# Reading an antibody interface with 2-iminobutanoate/2-iminopropanoate deaminase

A tyrosine on a helix of the target sat where the antibody's heavy chain (HC) and light chain (LC) came together, touched by both. The target was 2-iminobutanoate/2-iminopropanoate deaminase from Alphaproteobacteria, and the binder was an antibody Fv. All structures and binding outcomes here were computed, not measured.

Target sequence: MTNIYRNPENSYSLRSVEVPTDSRMLFISGQTATDKDGNTPSDPDIQADIVYKKIIESLDQAGMTKEDLVKTNVYITDPKYTPSVYKAGQKYNPNSKQAGTLVYVKALASPEVFIEIEAIAAKK

Starting design: VH: QITLKESGPTLVKPTQTLTLTCTFSGFSVSTSGVEPSWIRQPPGKALEWLALIYYDDFKRNNPSLKSRLTVTKDTSKNQVVLTMTNMDPVDTATYYCARTVGFSPLDYWGQGTLVTVSS VL: DIQMTQSPSSLSTSVGDRVTITCRASQGIFNIVAWYQQKPGKAPKLLIYEASNLQSGVASRFSGSGSGTDFTFTISSLQPEDVATYFCQQYMDTHMTFGQGTKLEIK

Co-folded model of the target and the binder:
Amino acid sequence: MTNIYRNPENSYSLRSVEVPTDSRMLFISGQTATDKDGNTPSDPDIQADIVYKKIIESLDQAGMTKEDLVKTNVYITDPKYTPSVYKAGQKYNPNSKQAGTLVYVKALASPEVFIEIEAIAAKK
Amino acid sequence: QITLKESGPTLVKPTQTLTLTCTFSGFSVSTSGVEPSWIRQPPGKALEWLALIYYDDFKRNNPSLKSRLTVTKDTSKNQVVLTMTNMDPVDTATYYCARTVGFSPLDYWGQGTLVTVSS
Amino acid sequence: DIQMTQSPSSLSTSVGDRVTITCRASQGIFNIVAWYQQKPGKAPKLLIYEASNLQSGVASRFSGSGSGTDFTFTISSLQPEDVATYFCQQYMDTHMTFGQGTKLEIK
């Protein structure tokens, strides 16, 4: 039995995704655009692009694809970064079928970080 | 009551610099989430977005015009100013200021000002 | 750039008729589409946001639908005061773009 996808909440998320028992689960830590040297791009479009690439890399490492995403949580520090997230989402996950949360937060781990996305994937 | 009003010259010669001012009433341009924009409409043609400025002075310009456009904000006068260099007859249009709040479309527009570029 | 292609470019119909205008985006934009009404010599007025949500104070005869790349704007029963040009707009990208407009007239 595969994942059960229920009820479009809007054009970019579902109300729920039910994961069957004995599925393997992948929990992807919040990803930011900060590199190994502690540098973060100042362009929010570039930040969103890097964040999605890191999520795709994490899926690929686990033998999964974007089709296996069941939940994403998007944290941004200002509404003005919302277009960057949607533009990158359309590029990397155009037919997204996951439960989703997007919230505006006061701050992330450092002031240069505008965007952080954590995710959960599941595959039989 | 929320209003936006464009002001500036209506006739500009080719190569000159256009400066337009948008004056806002009923809200502050420094309010978090408020994003004033400049949009133009050539006669009989589609609307074209030019630039915006965020409450924290971060700016976005239409990439096809980026080197020609400067947008600034004067919070003490509640105004946003567009400067566009090297005007050409193809830049003849009605120029509008408008706003968004958060992630939304343009909810309030000025009445617009026709700027004609000719010798 | 995300291009918005609107159809038809003009439309002439009778009071009471159902009017349908379509808009196609050059790439997926979810439901992040607005529709505007512009009367001659006036600024655009926002009618619909998020493809289908009616802006406050807008008459219920106006509606919208669609997601992805294909969007539809409808006037259920045309009134004389609805003579105007109508535009779609995507606002998914900060570089917002507009359809070329549909000029609506009464026969």

Binder residues carry HC or LC, and target residues have no prefix. Numbering is sequential along each chain and follows no antibody scheme. Each round applied its swaps to the working design, the best variant up to that point.

At the start, the central tyrosine, Y86, lay against HC F103, LC F30, LC I32 and LC M92. The HC also reached D78 and K80, while the LC reached S11 and K87.

## Round 1: HC R60->G + LC T94->K

HC R60 formed a salt bridge with D45, while LC T94 only grazed P83. The bottom line on this pair was much poorer predicted binding. The variant could not be placed reliably on the target. Losing the bridge may have hurt, as may adding a lysine to a loop that faced K87, but the effects could not be separated.

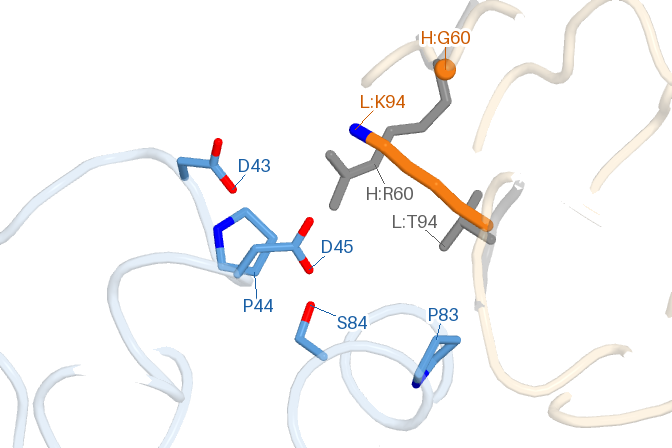
HC R60->G + LC T94->K laid onto the earlier pose, with old side chains gray, new ones orange and target residues, including D45 and P83, blue. In every panel, a dashed line is a polar contact in that particular model; the text follows the consensus of the predictions, so the two can differ.

## Round 2: LC G28->T

LC G28, in CDR-L1, made glancing contact with Q90. In silico, the variant's affinity fell far below that of the working design, and no dependable pose emerged. So faint a contact hardly explained the loss. Glycine may have allowed a backbone shape or close approach that branched threonine could not.

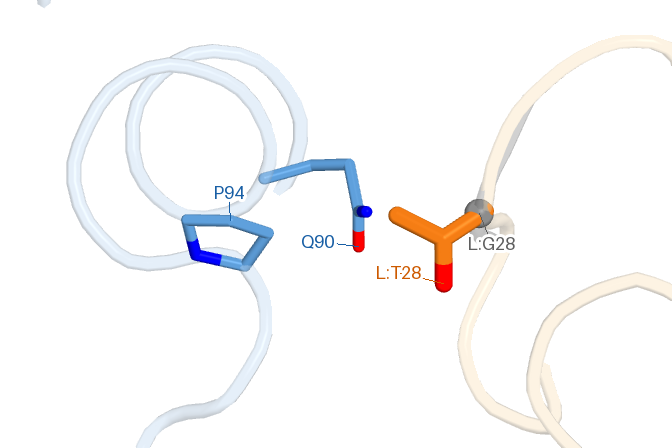
LC G28->T laid onto the earlier pose, near Q90 and P94.

## Round 3: HC F103->V + LC F30->L

HC F103, in CDR-H3, rested on T82, P83 and Y86, while LC F30 covered S11, Y12, Y86, G89 and Q90. Together, the swaps were predicted to be severely detrimental to binding. The binding geometry became uncertain. Both replacements were still hydrophobic, which suggested that size or ring shape mattered at one or both positions.

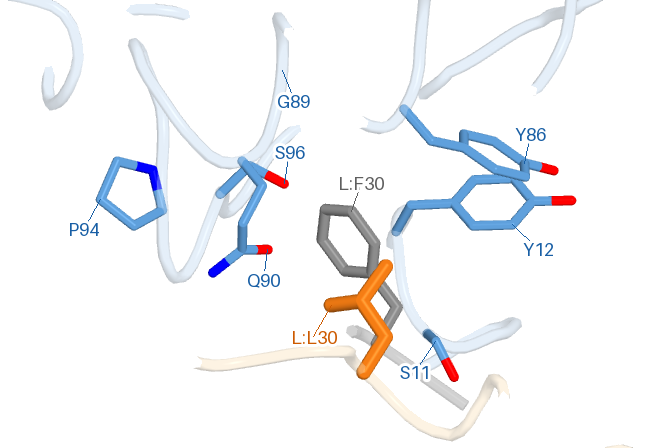
LC F30->L among S11, Y12, Y86, G89 and Q90.

## Round 4: HC S32->Y

HC S32, in CDR-H1, had no lasting contact with the target. The modelled complex bound more tightly with tyrosine there, and this variant became the working design. The new ring lay against P79. Aromatic faces pair well with proline, and tyrosine probably spanned a gap that serine was too short to cross.

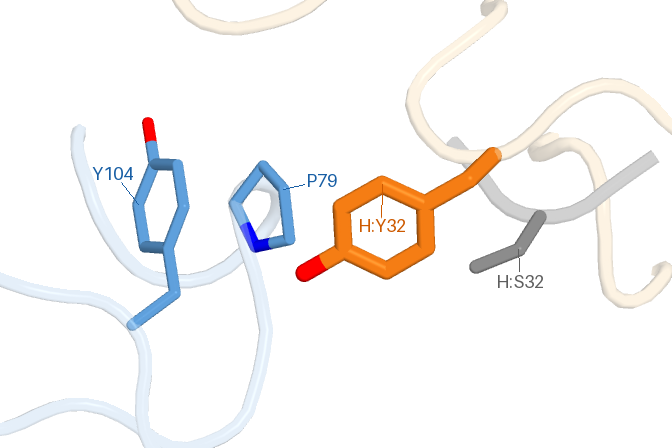
HC S32->Y with P79 and Y104.

## Round 5: HC Y32->D + LC F30->W

HC Y32 leaned on P79, and LC F30 now touched Y12, Y86, G89, Q90 and P94. The result was poorer predicted binding. HC D32 made no steady contact, and HC Y55 stopped packing against D78. LC W30 covered much the same patch as before, gaining S11 and losing P94. Giving up P79 was a plausible cost, though the bulkier tryptophan may have contributed.

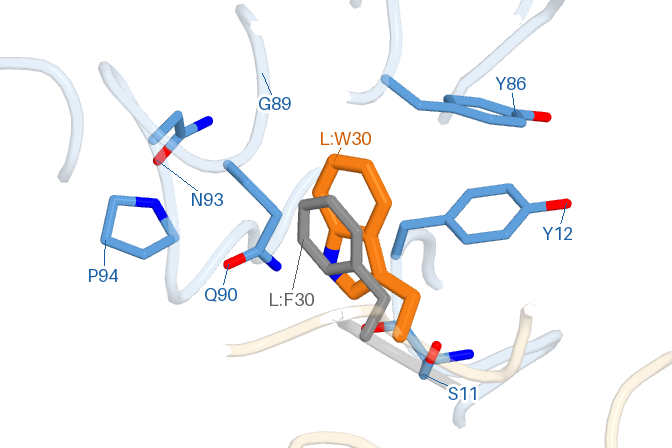
LC F30->W beside S11, Y12, Y86 and Q90.

## Round 6: LC F30->R

This swap changed only the ring that lay between Y12 and the helix bearing Y86. Computed affinity declined sharply relative to the working design, leaving no trustworthy pose. A flexible, charged arginine probably could not reproduce the ring's flat packing, and would have been costly to pull out of water.

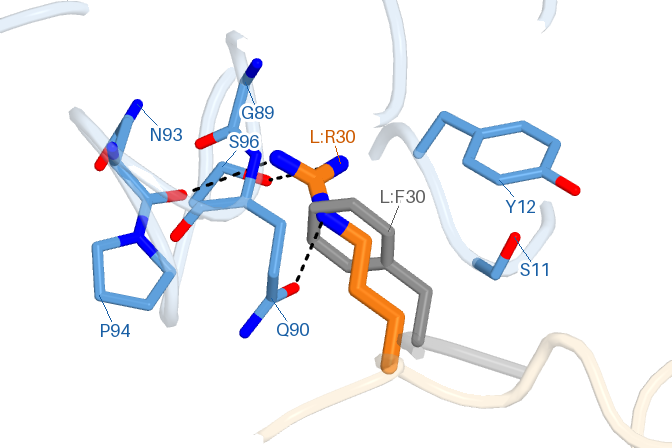
LC F30->R with Y12, G89, Q90 and P94.

## Round 7: HC D56->Y

HC D56, in CDR-H2, formed a salt bridge with K80 but also sat near the like charge of D78. Tyrosine was predicted to be highly detrimental here. No reliable complex was available to inspect. The lost pairing with K80, perhaps compounded by crowding, seemed to outweigh any relief from repulsion.

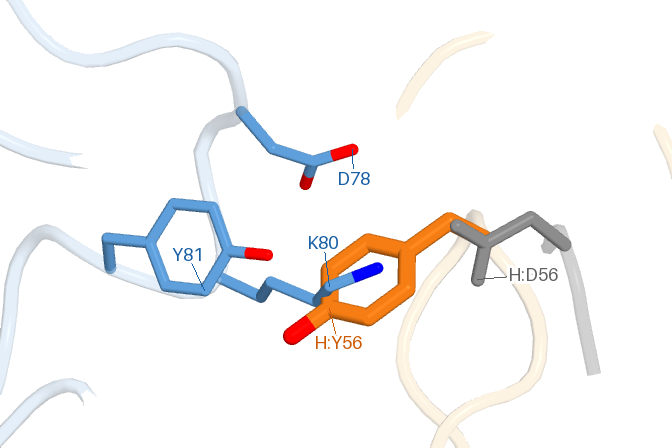
HC D56->Y laid onto the earlier pose, beside D78, K80 and Y81.

## Round 8: HC Y54->W

HC Y54 lay against K80. The modelled variant bound about as tightly as the working design, which kept its tyrosine. Tryptophan met the same lysine and added no partner. Lysine has a long hydrocarbon stem beneath its charge, and either ring could presumably support it.

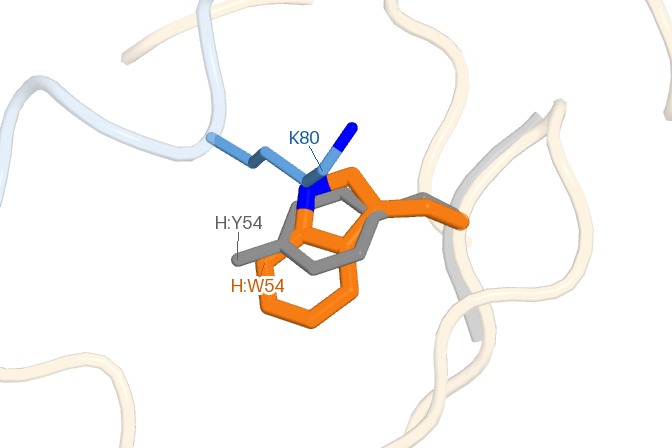
HC Y54->W next to K80.

## Round 9: LC G28->D + LC N31->I

LC G28 skimmed Q90, and LC N31 nestled against N10, S11 and Y12. The prediction came down to much poorer binding, with no convincing placement on the target. As in round 2, losing glycine might have been enough. Isoleucine also removed a polar amide that faced a fairly polar loop.

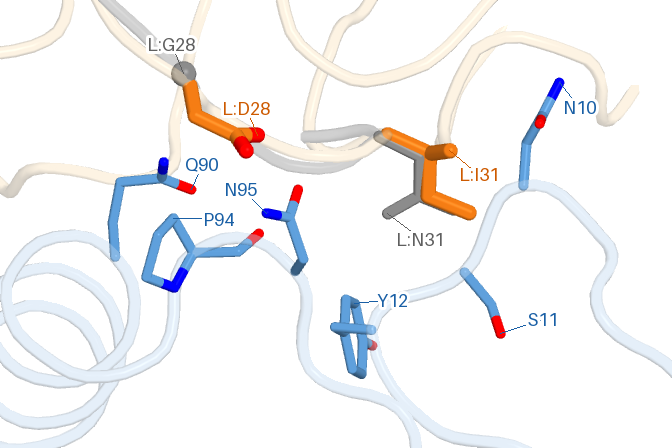
LC G28->D + LC N31->I laid onto the earlier pose, near N10, S11, Y12 and Q90.

## Round 10: HC G102->A + LC F30->T

HC G102 brushed P79, while LC F30 spread across the patch around Y12 and Y86. In silico, affinity dropped steeply from that of the working design, and the pose was unresolved. Small, polar threonine probably left the patch poorly covered. Whether alanine also disturbed CDR-H3 remained unknown.

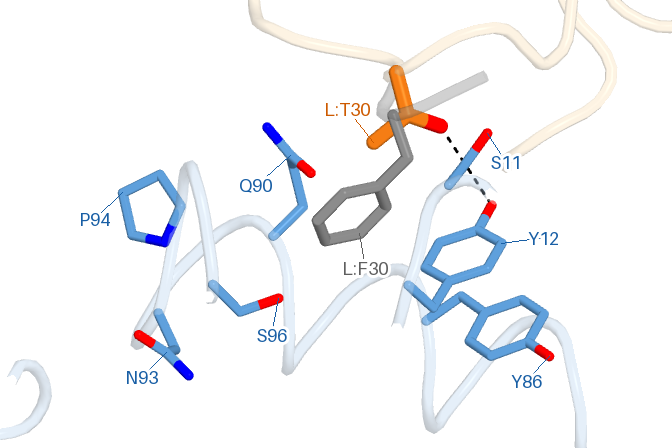
LC F30->T with Y12, Y86, Q90 and P94.

## Round 11: HC Y55->N + LC M92->V

HC Y55 pressed against D78 and hydrogen-bonded to it, and LC M92, in CDR-L3, stretched along Y86, K87 and Q90. Applied to this binder, the pair was predicted to harm binding greatly. The variant found no credible pose. Both new side chains were shorter, so either may have fallen out of reach of its partners.

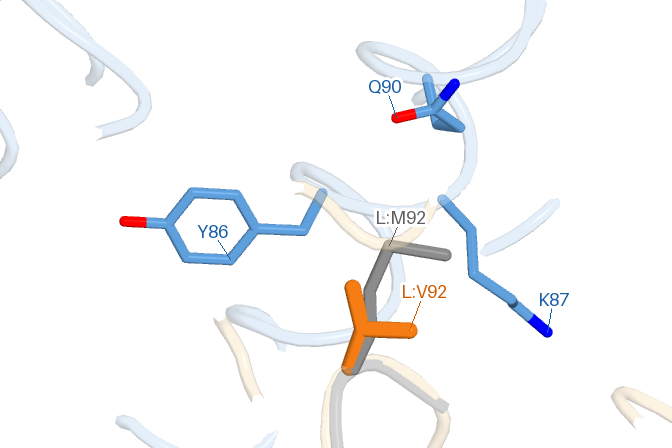
LC M92->V laid onto the earlier pose, facing Y86, K87 and Q90.

## Round 12: HC E35->A + HC F58->Y

HC E35 had no steady target contact, and HC F58 rested on K80. The resulting complex was computed to bind more tightly, and both swaps entered the working design. HC A35 remained out of contact and HC Y58 still rested on K80, so the contacts did not explain the gain. Removing a charge might have settled the antibody's loops, or the added hydroxyl might have suited the lysine's surroundings.

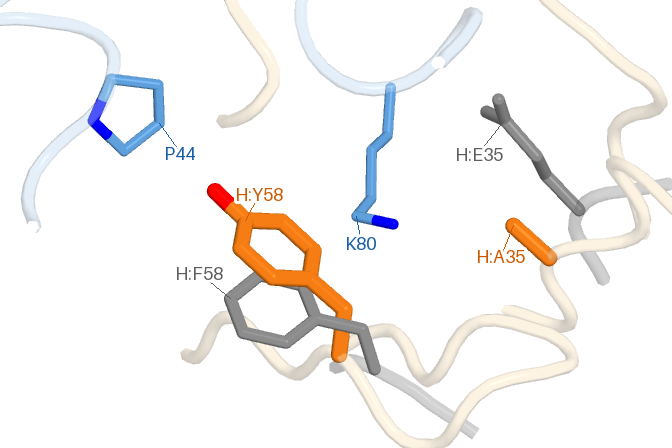
HC E35->A + HC F58->Y with P44 and K80.

## Round 13: HC D56->S + LC D93->E

Each aspartate formed a salt bridge, HC D56 with K80 and LC D93 with K87. The upshot was far poorer predicted binding. Both bridges disappeared: HC S56 only grazed D78 and K80, and LC E93 scarcely reached P83 and K87. LC M92 also lost its packing against K87. Glutamate kept the charge without keeping the bridge, which hinted that geometry mattered, although the HC swap could have loosened the whole interface.

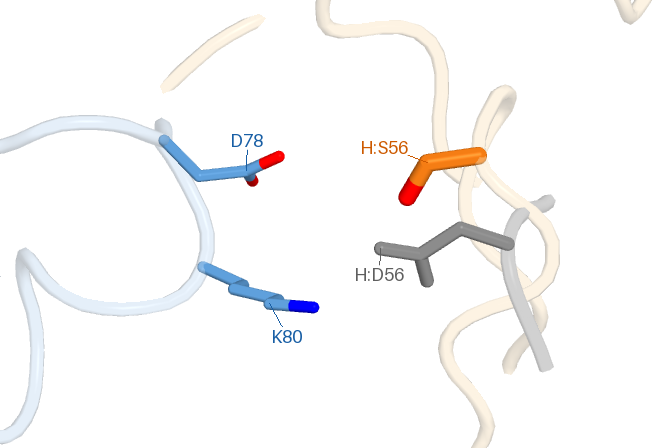
HC D56->S beside D78 and K80.

## Round 14: HC Y58->D

HC Y58, in CDR-H2, lay against K80. Computed affinity improved over the working design, and the aspartate was carried forward. HC D58 retained the packing and added a salt bridge to K80, alongside the one from HC D56. Charge pairing, which neither phenylalanine nor tyrosine could offer here, was the likely benefit.

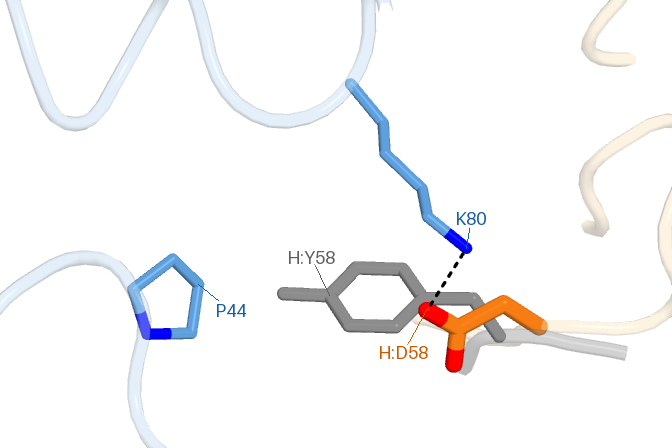
HC Y58->D with K80 and P44.

## Round 15: HC Y55->F + HC F103->G

HC Y55 hydrogen-bonded to D78, and HC F103 covered T82, P83 and Y86. These swaps were predicted to be strongly detrimental to binding. HC F55 still lay against D78 but lacked the hydroxyl for the bond, and HC G103 had no stable contact. Stripping a whole ring from the helix face looked costly, though its share of the loss was not isolated.

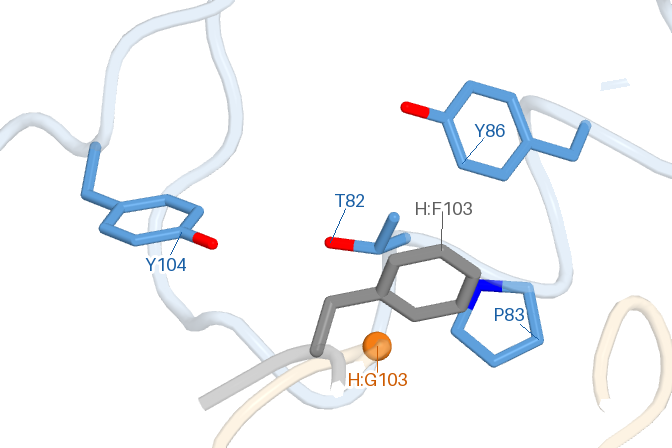
HC F103->G opposite T82, P83 and Y86.

## Round 16: HC A35->S

HC A35 made no sustained contact with the target. The modelled complex bound about as tightly with serine, and the working design kept alanine. HC S35 made no steady contact either, so the position appeared to accept either small, uncharged residue.

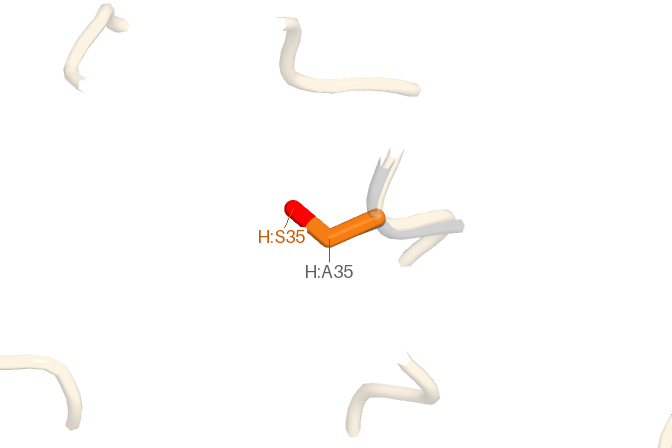
HC A35->S, with no target residue close enough to be drawn.

## The final design

The best design overall came from round 14. It differed from the start by HC S32->Y + HC E35->A + HC F58->D, and ranked far above it in predicted binding, with a confidently modelled interface.

Final design: VH: QITLKESGPTLVKPTQTLTLTCTFSGFSVSTYGVAPSWIRQPPGKALEWLALIYYDDDKRNNPSLKSRLTVTKDTSKNQVVLTMTNMDPVDTATYYCARTVGFSPLDYWGQGTLVTVSS VL: DIQMTQSPSSLSTSVGDRVTITCRASQGIFNIVAWYQQKPGKAPKLLIYEASNLQSGVASRFSGSGSGTDFTFTISSLQPEDVATYFCQQYMDTHMTFGQGTKLEIK

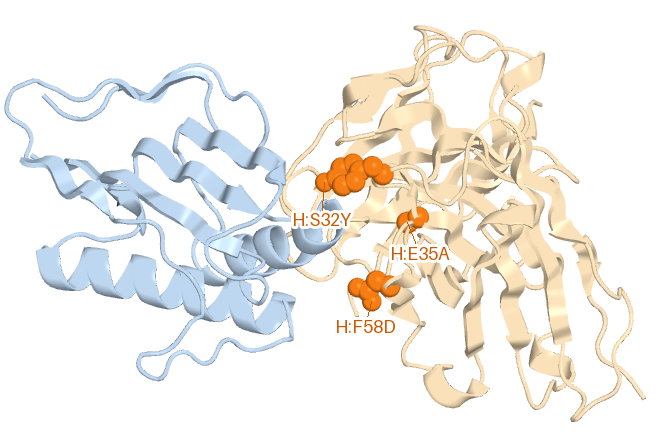
The whole final complex, with the target pale blue, the binder pale orange and side chains that differ from the start as orange spheres.

## What this target wants from a binder

The predictions favored broad hydrophobic cover around Y86, supplied by phenylalanines at HC 103 and LC 30 and supported by LC I32 and LC M92. They also favored a tyrosine at HC 32 to reach P79.

At the target's lysines, they favored short acidic side chains: HC D56 and HC D58 for K80, and LC D93 for K87. Either tyrosine or tryptophan served at HC 54, beside K80. Hydrogen bonds from HC Y55 to D78 and, through backbone, between LC N31 and S11 completed the interface. Away from the target, the best-ranked variants had a small, neutral residue at HC 35.

The clearest things to avoid, each predicted to be damaging alone, were arginine at LC 30, tyrosine at HC 56 and threonine in place of LC G28, despite that glycine's minimal contact. Paired swaps argued more tentatively against shrinking LC F30, HC F103, HC Y55 or LC M92, and against lengthening LC D93.